The site on ribosomal protein uL23 from Euryarchaeota poses a mixed chemical problem. Its helices set hydrophobic side chains among charged ones, and the neighbouring loops add an acid and several amides. A binder has to cover the oily surface while finding partners for any polar groups it takes away from water.

Target sequence: MILKYPYATEKASMIVERDGQLQFIVDRKASKGQIKVAIEKMFDQPVTRVRTLMNNRGEKKAMVSFSNPKAAEEILSRLGIM

Starting antibody Fv: VH: QVQLQESGPGLVKPSETLSLTCTVSGFDFYGQSYHWVRQAPGKGLEWLGVIYYKGNTEYNTPFTSRLTISVDTSKNQFSLKLSSVTAADTAVYYCARGKFSTLEHWGQGTLVTVSS VL: EIVLTQSPDFQSVTPKEKVTITCRASQSVYVNLHWYQQKPDQSPKLLIKHASWLASGIPSRFSGSGSGTDFTLTINSLEAEDAATYYCQQYLNHRLTFGQGTKLEIK

A model of the two together, with the target as the first chain:
């Protein structure tokens, strides 16, 4: 419910490789704290930072950083996206 | 509740292939990883490899030339084949299920002895 | 390969005593360090994940701490049932390794 789907564009893939951040489209009403808990529950990885923005389509995008800097890349690899 | 059970021959001759199967109740591929770990008598735990839910594998470096892990989702099973075995491969073999970082669910283990 | 070195290899302990086991990684594993308990003739059981997160159903006398390369498992008031071998584990870069184990025996 809070987590909708991974944001998987070519640009997003470069940001994962460069910055180690997982990008997700989330519920518009979700707080950063709710997103952190949901990501930790789904992927079993400690989260250090969540940033959010609203895109031009009115969707909320979360940029999630982890205690393990390789976690975002490994999550996307296991999901079959990278 | 997830349960894992190893099955296969308990005795394998040197130079032959060790073959084991793990049957998983409550099989759920999404976000899960399926591992083989072994323990030689009186020794510590040694990770052999993993198969992820999409079928890709990763093997511990000493085993890359001898180890094959595969999955049969229609039977809720994943398998191990270890070729060219020697006495050093005598161990209790565990199957385990994990998510990303940890191994939460373990089978009870099966002893495989490599002996002439 | 990330090598995990535990200390001590063996310890004889008295019930109700505080017990400390350490695990050192050859390079930083951040908080990707997990602890397992294995009783004789049993499968390993997950105790602690991500250095300090107590696994479900594990008694609160168990705790973990550390980050980077140095980690500690603590049993605050040892029970007789805690006699077991304890392993640390990491899983970075698709490579999982265990420490060599620490065996606890009750006097």
């Amino acid at each position: 419910m809070i987590l909708k789907y991974p944001y998987a564009t070519e640009k997003a893939s470069m940001i994962v490789e460069r910055d180690g951040q997982l990008q997700f489209i989330v519920d518009r009403k979700a707080s950063k704290g709710q997103i952190k808990v949901a990501i930790e529950k789904m992927f079993d990885q400690p989260v250090t930072r969540v940033r959010t923005l609203m895109n031009n389509r009115g969707e909320k995008k979360a940029m999630v950083s982890f205690s393990n800097p390789k976690a975002a890349e490994e999550i996307l690899s296991r999901l079959g996206i990278m | 509740q997830v349960q894992l059970q190893e099955s296969g021959p308990g005795l394998v001759k040197p130079s032959e292939t060790l073959s084991l199967t793990c049957t998983v109740s409550g099989f759920d591929f999404y976000g899960q990883s399926y591992h083989w770990v072994r323990q030689a008598p009186g020794k510590g735990l040694e990770w052999l490899g993993v198969i992820y839910y999409k079928g890709n594998t990763e093997y511990n470096t000493p085993f890359t030339s001898r180890l094959t892990i595969s999955v049969d989702t229609s039977k809720n099973q994943f398998s191990l084949k270890l070729s060219s075995v020697t006495a050093a491969d005598t161990a209790v073999y565990y199957c385990a299920r994990g998510k990303f970082s940890t191994l939460e669910h373990w089978g009870q283990g099966t002893l495989v002895t490599v002996s002439s | 390969e990330i090598v995990l070195t535990q200390s001590p290899d063996f310890q004889s302990v008295t019930p109700k005593e505080k017990v400390t086991i350490t695990c050192r990684a050859s390079q930083s594993v951040y908080v990707n360090l997990h602890w397992y308990q294995q009783k004789p003739d049993q499968s390993p059981k997950l105790l602690i994940k991500h250095a300090s997160w107590l696994a479900s159903g594990i008694p609160s006398r168990f705790s973990g701490s550390g980050s980077g390369t140095d980690f500690t498992l603590t049993i605050n008031s040892l029970e007789a049932e805690d006699a077991a071998t304890y392993y640390c584990q990491q899983y970075l870069n698709h490579r999982l390794t265990f420490g060599q184990g620490t065996k606890l025996e009750i006097k």

Every complex here is modelled, and every outcome is a prediction drawn from those models, with nothing measured. Numbering is sequential along each chain and follows no antibody scheme.

At the start, heavy-chain Tyr30, Tyr52 and Phe100 together cover target Ile75, Arg78 and Leu79. The light chain meets the target loops around Asp44 and Asn68. Each step is compared with the reference, the best design so far.

## Step 1: Three tyrosines

Heavy-chain Tyr30 to Arg, with light-chain Tyr30 to Ile and Tyr91 to Phe, ranks worse. In the reference these rings rest on target Leu79, on Asn68 and Pro69, and on Arg78, respectively. The variant cannot be placed reliably, so its contacts offer no explanation. The start remains the reference.

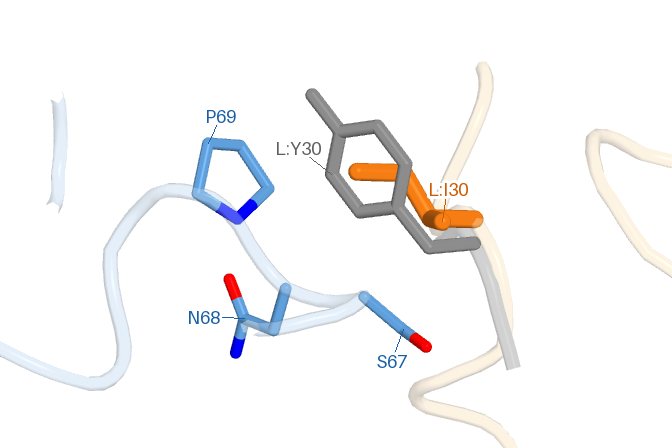
Light-chain Tyr30 to Ile, with the old side chain gray, the new one orange, and target Ser67, Asn68 and Pro69 blue. Each close-up shows one of several predicted models, with close polar atoms joined by dashes; the text counts only contacts that most of the models share.

## Step 2: Acids on both chains

With heavy-chain Glu104 to His and light-chain Asn32 to Asp and Asn93 to Asp, predicted affinity rises. Heavy-chain Glu104 holds a negative charge near target Asp44, whereas histidine only grazes it. Light-chain Asp32 turns a faint contact with target Asn68 into a hydrogen bond, and light-chain Asp93 trades a backbone hydrogen bond to target Glu74 for a salt bridge with target Lys70. Better charge matching plausibly contributes, though the shares are unresolved. All three swaps carry forward.

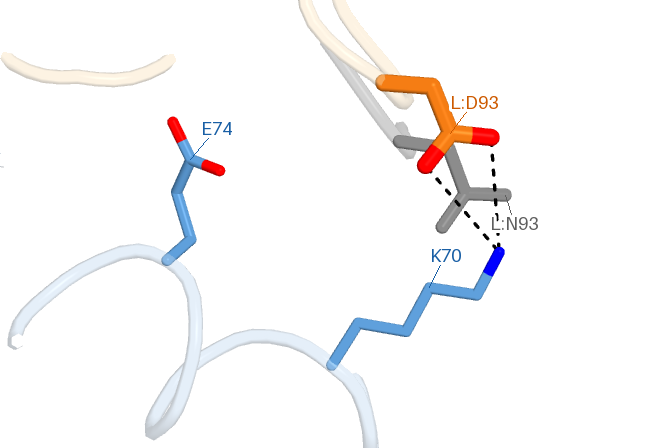
Light-chain Asn93 to Asp beside target Lys70 and Glu74.

## Step 3: Heavy-chain Gly31

Heavy-chain Gly31 to Phe ranks far better. The glycine, in CDR-H1, has no steady contact, while the new ring lies against target Phe43, Ile75, Arg78 and Leu79. Heavy-chain Phe100 shifts its packing from target Phe43 and Arg78 to Gln45, Ala71 and Glu74. Burial of a largely hydrophobic patch probably drives the gain, and this variant becomes the reference.

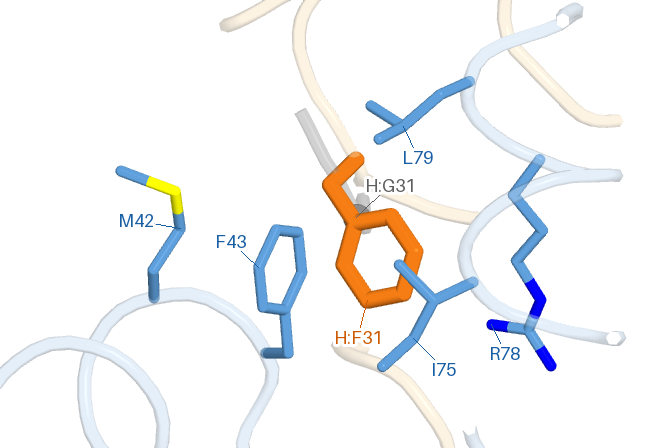
Heavy-chain Gly31 to Phe among target Met42, Phe43, Ile75, Arg78 and Leu79.

## Step 4: A ring at light-chain 32

On swapping light-chain Asp32 to Tyr, predicted affinity falls sharply. In the reference this CDR-L1 aspartate hydrogen-bonds to target Gln45 and Asn68. A bulky ring may not fit that polar spot, but the modelled complex is too uncertain to tell.

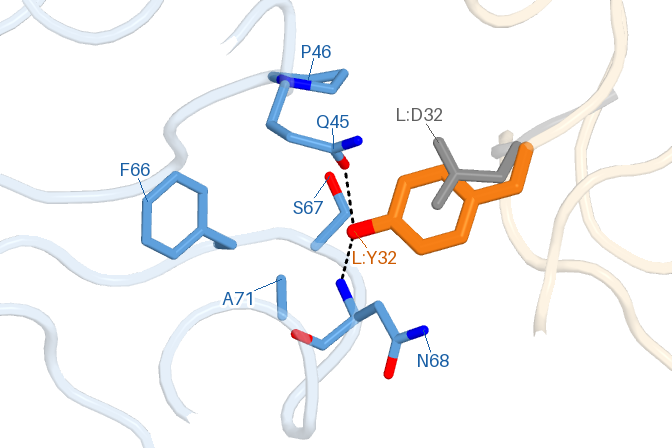
Light-chain Asp32 to Tyr near target Gln45, Pro46 and Asn68.

## Step 5: An amide at light-chain 32

Light-chain Asp32 to Asn, a return to the starting residue, ranks worse. Hydrogen bonds to target Gln45 and Asn68 give way to a marginal contact with the latter. Since the two side chains are similar in size, the carboxylate appears to be the better acceptor for these target amides. Aspartate stays.

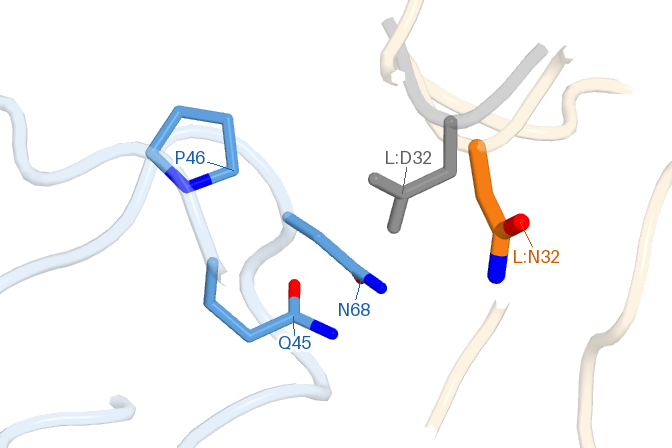
Light-chain Asp32 to Asn with target Gln45, Pro46 and Asn68.

## Step 6: Two CDR-H3 positions

Predicted affinity rises with heavy-chain Lys99 to Arg and Thr102 to Pro. The lysine hydrogen-bonds to the backbone of target Lys41. Arginine bonds instead to that of target Met42, lies against Met42 and Asp44, and adds a backbone hydrogen bond to target Arg78. Proline replaces threonine's hydrogen bond to target Asp44 with packing, while heavy-chain His104 now bonds to that acid. Longer reach and a stiffer loop could both help. The pair joins the reference.

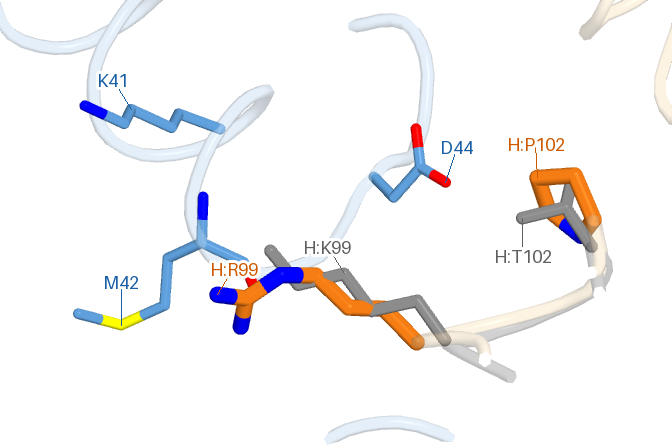
Heavy-chain Lys99 to Arg and Thr102 to Pro beside target Lys41, Met42 and Asp44.

## Step 7: Heavy-chain 31 and 102

Heavy-chain Phe31 to Tyr with Pro102 to Gly ranks far worse. Tyrosine keeps target Phe43 and Leu79 and reaches Met42, but loses Ile75 and Arg78. Glycine hardly meets target Asp44. A hydroxyl in an oily patch or a looser CDR-H3 could be responsible.

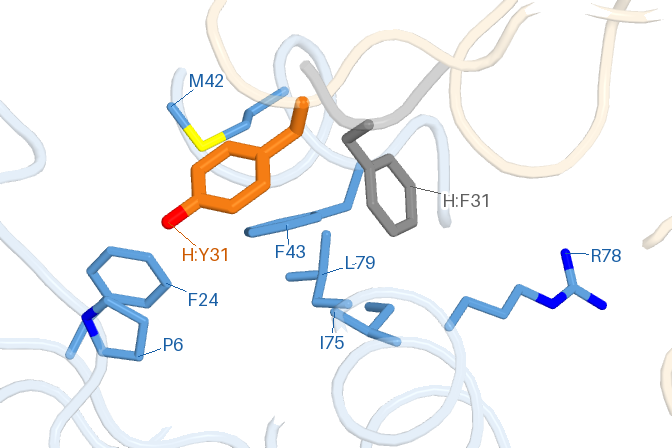
Heavy-chain Phe31 to Tyr among target Met42, Phe43, Ile75, Arg78 and Leu79.

## Step 8: Light-chain 49 and 50

After light-chain Lys49 to Tyr and His50 to Leu, predicted affinity falls steeply. In the reference, the framework lysine forms a salt bridge with target Asp44, and the CDR-L2 histidine hydrogen-bonds to that residue's side chain and backbone. No dependable arrangement emerges for the variant, so the idea that the acid misses its partners remains an inference.

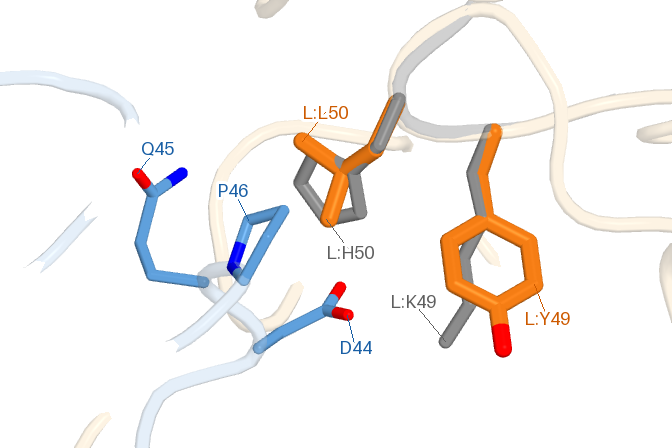
Light-chain Lys49 to Tyr and His50 to Leu, laid onto the reference pose beside target Asp44, Gln45 and Pro46.

## Step 9: Light-chain 50 and 91

The pairing of light-chain His50 to Asn and Tyr91 to Trp ranks worse. Asparagine keeps the bond to the backbone of target Asp44 but loses the side-chain bond and the packing against target Gln45. Tryptophan leans on target Arg78, which tyrosine only brushes, yet this apparently does not compensate.

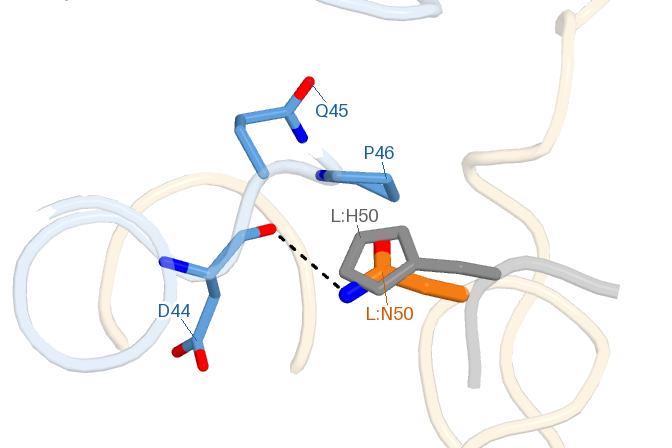
Light-chain His50 to Asn beside target Asp44, Gln45 and Pro46.

## Step 10: Histidine at heavy-chain 31

Heavy-chain Phe31 to His, made alone, ranks far worse. Histidine sits against target Met42 and Phe43, giving up Ile75, Arg78 and Leu79, and neighbouring heavy-chain Tyr30 loses its packing too. A ring as such seems insufficient, and the patch probably favors phenylalanine's larger, nonpolar face.

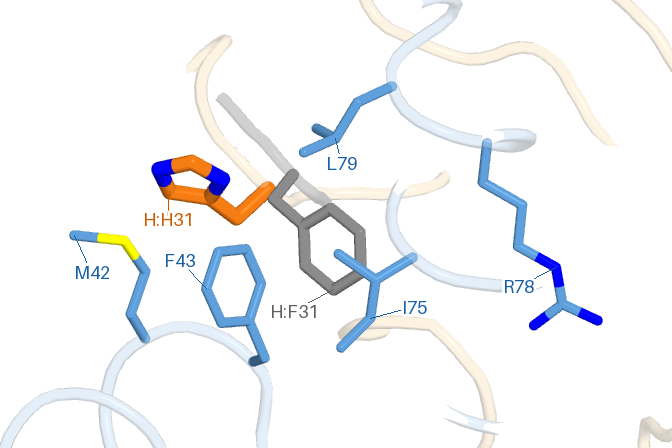
Heavy-chain Phe31 to His among target Met42, Phe43, Ile75, Arg78 and Leu79.

## Step 11: CDR-H1, CDR-H2 and CDR-L3

With heavy-chain Gln32 to Tyr and Lys54 to Asn, plus light-chain His94 to Gly, predicted affinity falls a long way. The lysine's packing on target Leu79 disappears, as does the histidine's slight touch on target Glu74. Heavy-chain position 32 has no steady contact either way. Part of the cost may be indirect, since heavy-chain Phe31 comes away from target Ile75 and Arg78.

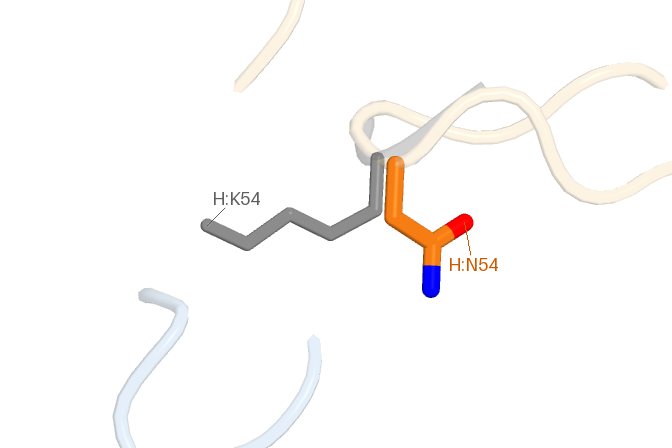
Heavy-chain Lys54 to Asn, with the old binder laid onto the new pose and no target residue near enough to draw.

## Step 12: Heavy-chain 30 and 31, light-chain 93

Combining heavy-chain Tyr30 to Val and Phe31 to Met with light-chain Asp93 to Trp ranks far worse. Valine loses target Met42 and scarcely reaches Leu79, while methionine keeps only target Phe43 and Leu79. Tryptophan rests on target Glu74, and the salt bridge to target Lys70 is gone. Thinner packing and the lost charge pair may both matter.

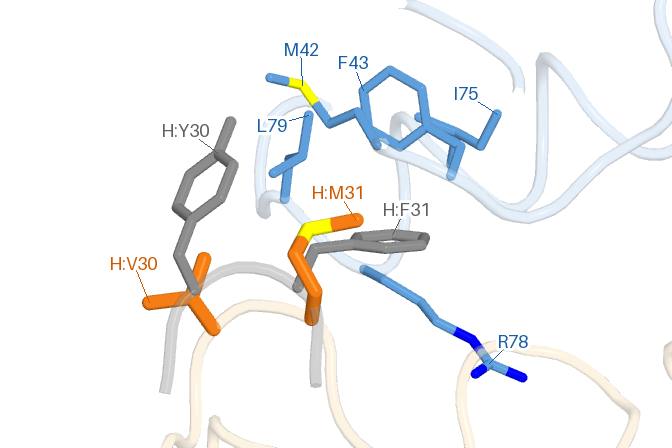
Heavy-chain Tyr30 to Val and Phe31 to Met with target Met42, Phe43, Ile75, Arg78 and Leu79.

## Step 13: Heavy-chain 52 and 100

For heavy-chain Tyr52 to Gly and Phe100 to Asp, predicted affinity falls sharply. In the reference, the tyrosine lies on target Arg78 and the phenylalanine on target Gln45, Ala71, Glu74 and Ile75. The variant's placement is uncertain, but removing both rings and bringing an acid near target Glu74 are plausible costs.

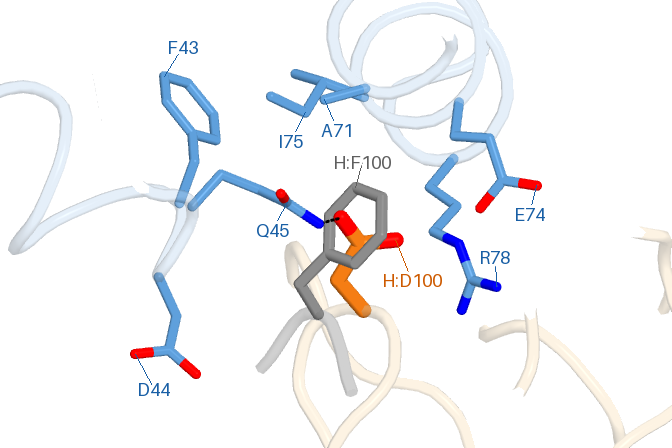
Heavy-chain Phe100 to Asp among target Gln45, Ala71, Glu74, Ile75 and Arg78.

## Step 14: Heavy-chain 30 and 54, light-chain 94

Heavy-chain Tyr30 to Arg and Lys54 to Asn, together with light-chain His94 to Gly, rank far worse. Arginine keeps none of tyrosine's contact with target Met42 and Leu79. Asparagine also leaves target Leu79, merely skimming Arg78, and glycine has no steady partner. Uncovering that hydrophobic surface may explain the drop, though no swap is isolated.

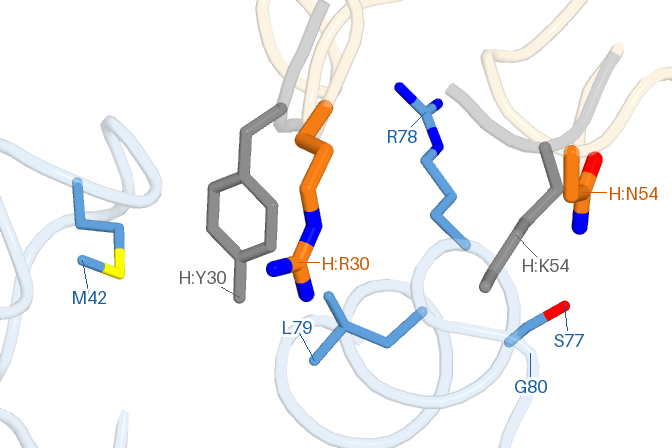
Heavy-chain Tyr30 to Arg and Lys54 to Asn near target Met42, Arg78 and Leu79.

## Step 15: Light-chain 30 and 50

With light-chain Tyr30 to Asn and His50 to Thr, predicted affinity falls steeply. Asparagine retains target Asn68 but loses Pro69. Threonine holds target Pro46 and the Asp44 backbone while missing the acid's side chain and Gln45. This echoes step 9 and suggests that smaller polar residues do only part of histidine's job.

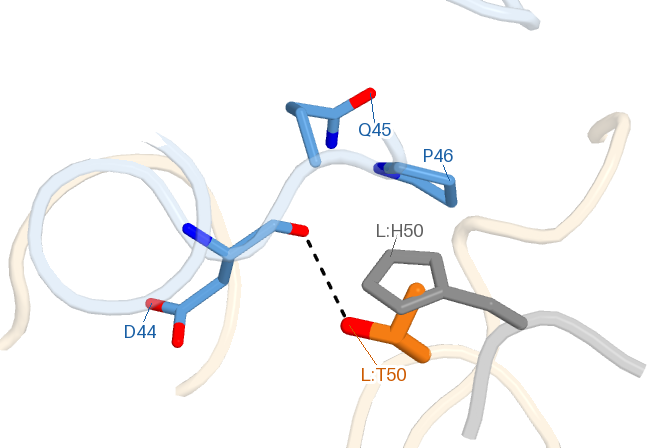
Light-chain His50 to Thr beside target Asp44, Gln45 and Pro46.

## Step 16: Heavy-chain 30 and 104

Heavy-chain Tyr30 to Ser with His104 to Lys ranks far worse. Neither newcomer makes steady contact, so the tyrosine's packing on target Met42 and Leu79 and the histidine's hydrogen bond to target Asp44 both vanish. An opposite charge evidently does not guarantee a salt bridge.

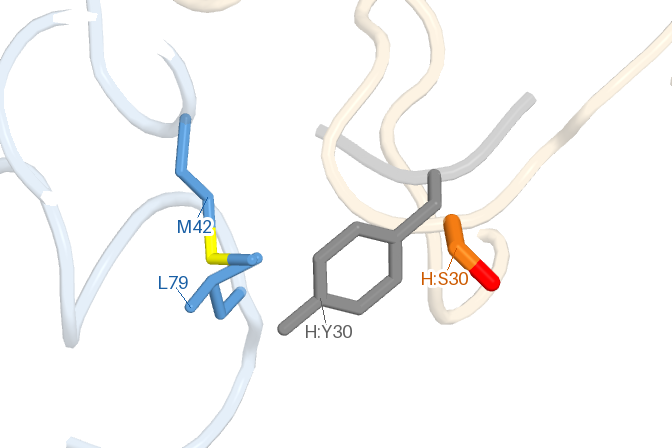
Heavy-chain Tyr30 to Ser with target Met42 and Leu79.

## Step 17: Three charged residues

After heavy-chain Lys54 to Gln and Arg99 to Ala, and light-chain Asp93 to Ser, predicted affinity falls greatly. All three replacements make only glancing contacts. Gone are the lysine's packing on target Leu79, the arginine's hydrogen bonds to target Met42 and Arg78, and the salt bridge to target Lys70. Any of these losses could contribute.

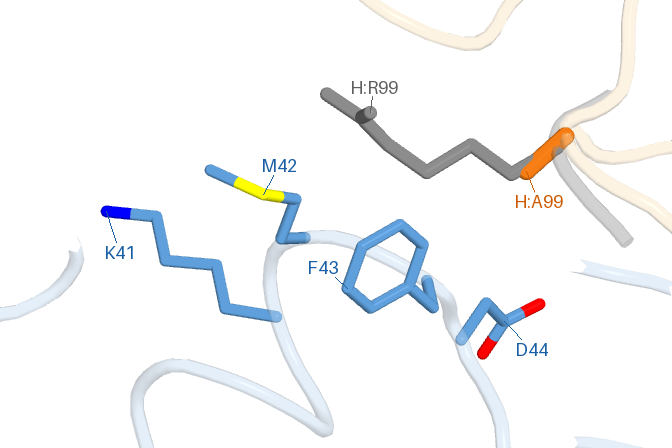
Heavy-chain Arg99 to Ala beside target Lys41, Met42, Phe43 and Asp44.

## Step 18: Light-chain 31 and 94

Light-chain Val31 to Lys with His94 to Ile ranks far worse. In the reference, the valine only brushes target Pro46 and Ser67, and the histidine target Glu74. The variant has no trustworthy binding geometry, and such slight contacts do not explain so large a fall.

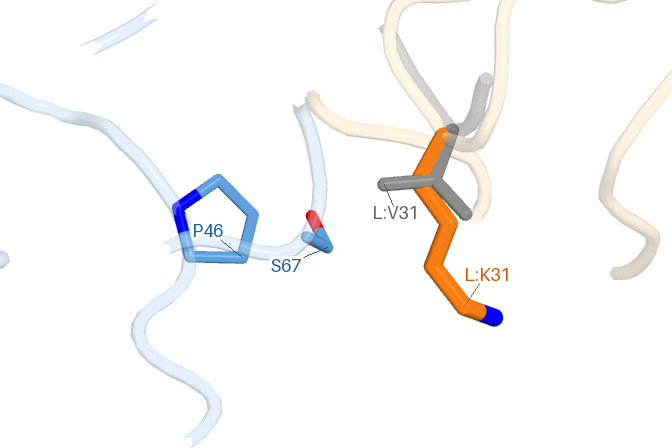
Light-chain Val31 to Lys near target Pro46 and Ser67.

## What the predictions favor

The best design is the reference set in step 6, which ranks far better than the start and has a confidently modelled interface. It carries heavy-chain Phe31, Arg99, Pro102 and His104, with light-chain Asp32 and Asp93.

Final sequence: VH: QVQLQESGPGLVKPSETLSLTCTVSGFDFYFQSYHWVRQAPGKGLEWLGVIYYKGNTEYNTPFTSRLTISVDTSKNQFSLKLSSVTAADTAVYYCARGRFSPLHHWGQGTLVTVSS VL: EIVLTQSPDFQSVTPKEKVTITCRASQSVYVDLHWYQQKPDQSPKLLIKHASWLASGIPSRFSGSGSGTDFTLTINSLEAEDAATYYCQQYLDHRLTFGQGTKLEIK

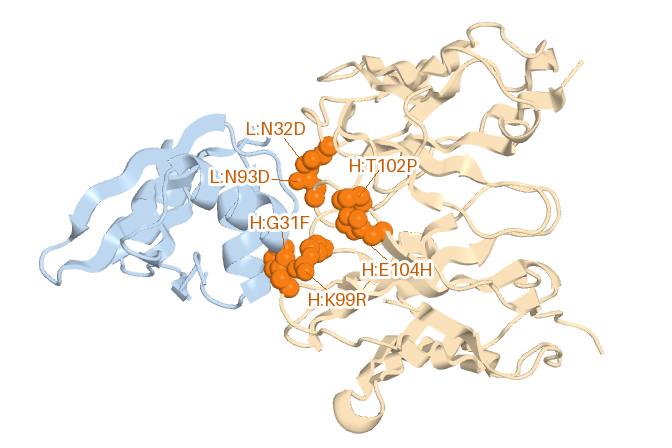
The final complex, with the target pale blue, the binder pale orange and the side chains that differ from the start as orange spheres.

The predictions favor a large nonpolar ring at heavy-chain 31, against target Phe43, Ile75, Arg78 and Leu79, and a small acid at light-chain 32, facing target Gln45 and Asn68. Single swaps support both preferences.

The rest comes from combined swaps and is less certain. Aromatic residues at heavy-chain 30, 52 and 100 extend the cover over the helices, and heavy-chain Arg99 reaches the target backbone. Target Asp44 appears best served by a positive charge at light-chain 49 and histidines at light-chain 50 and heavy-chain 104, with heavy-chain Pro102 alongside. An acid at light-chain 93 complements target Lys70.

The models disfavor acids close to target Asp44 or Glu74, small or polar replacements for the rings over the hydrophobic patch, bulk at light-chain 32, and swaps that strip target Asp44 of its polar partners.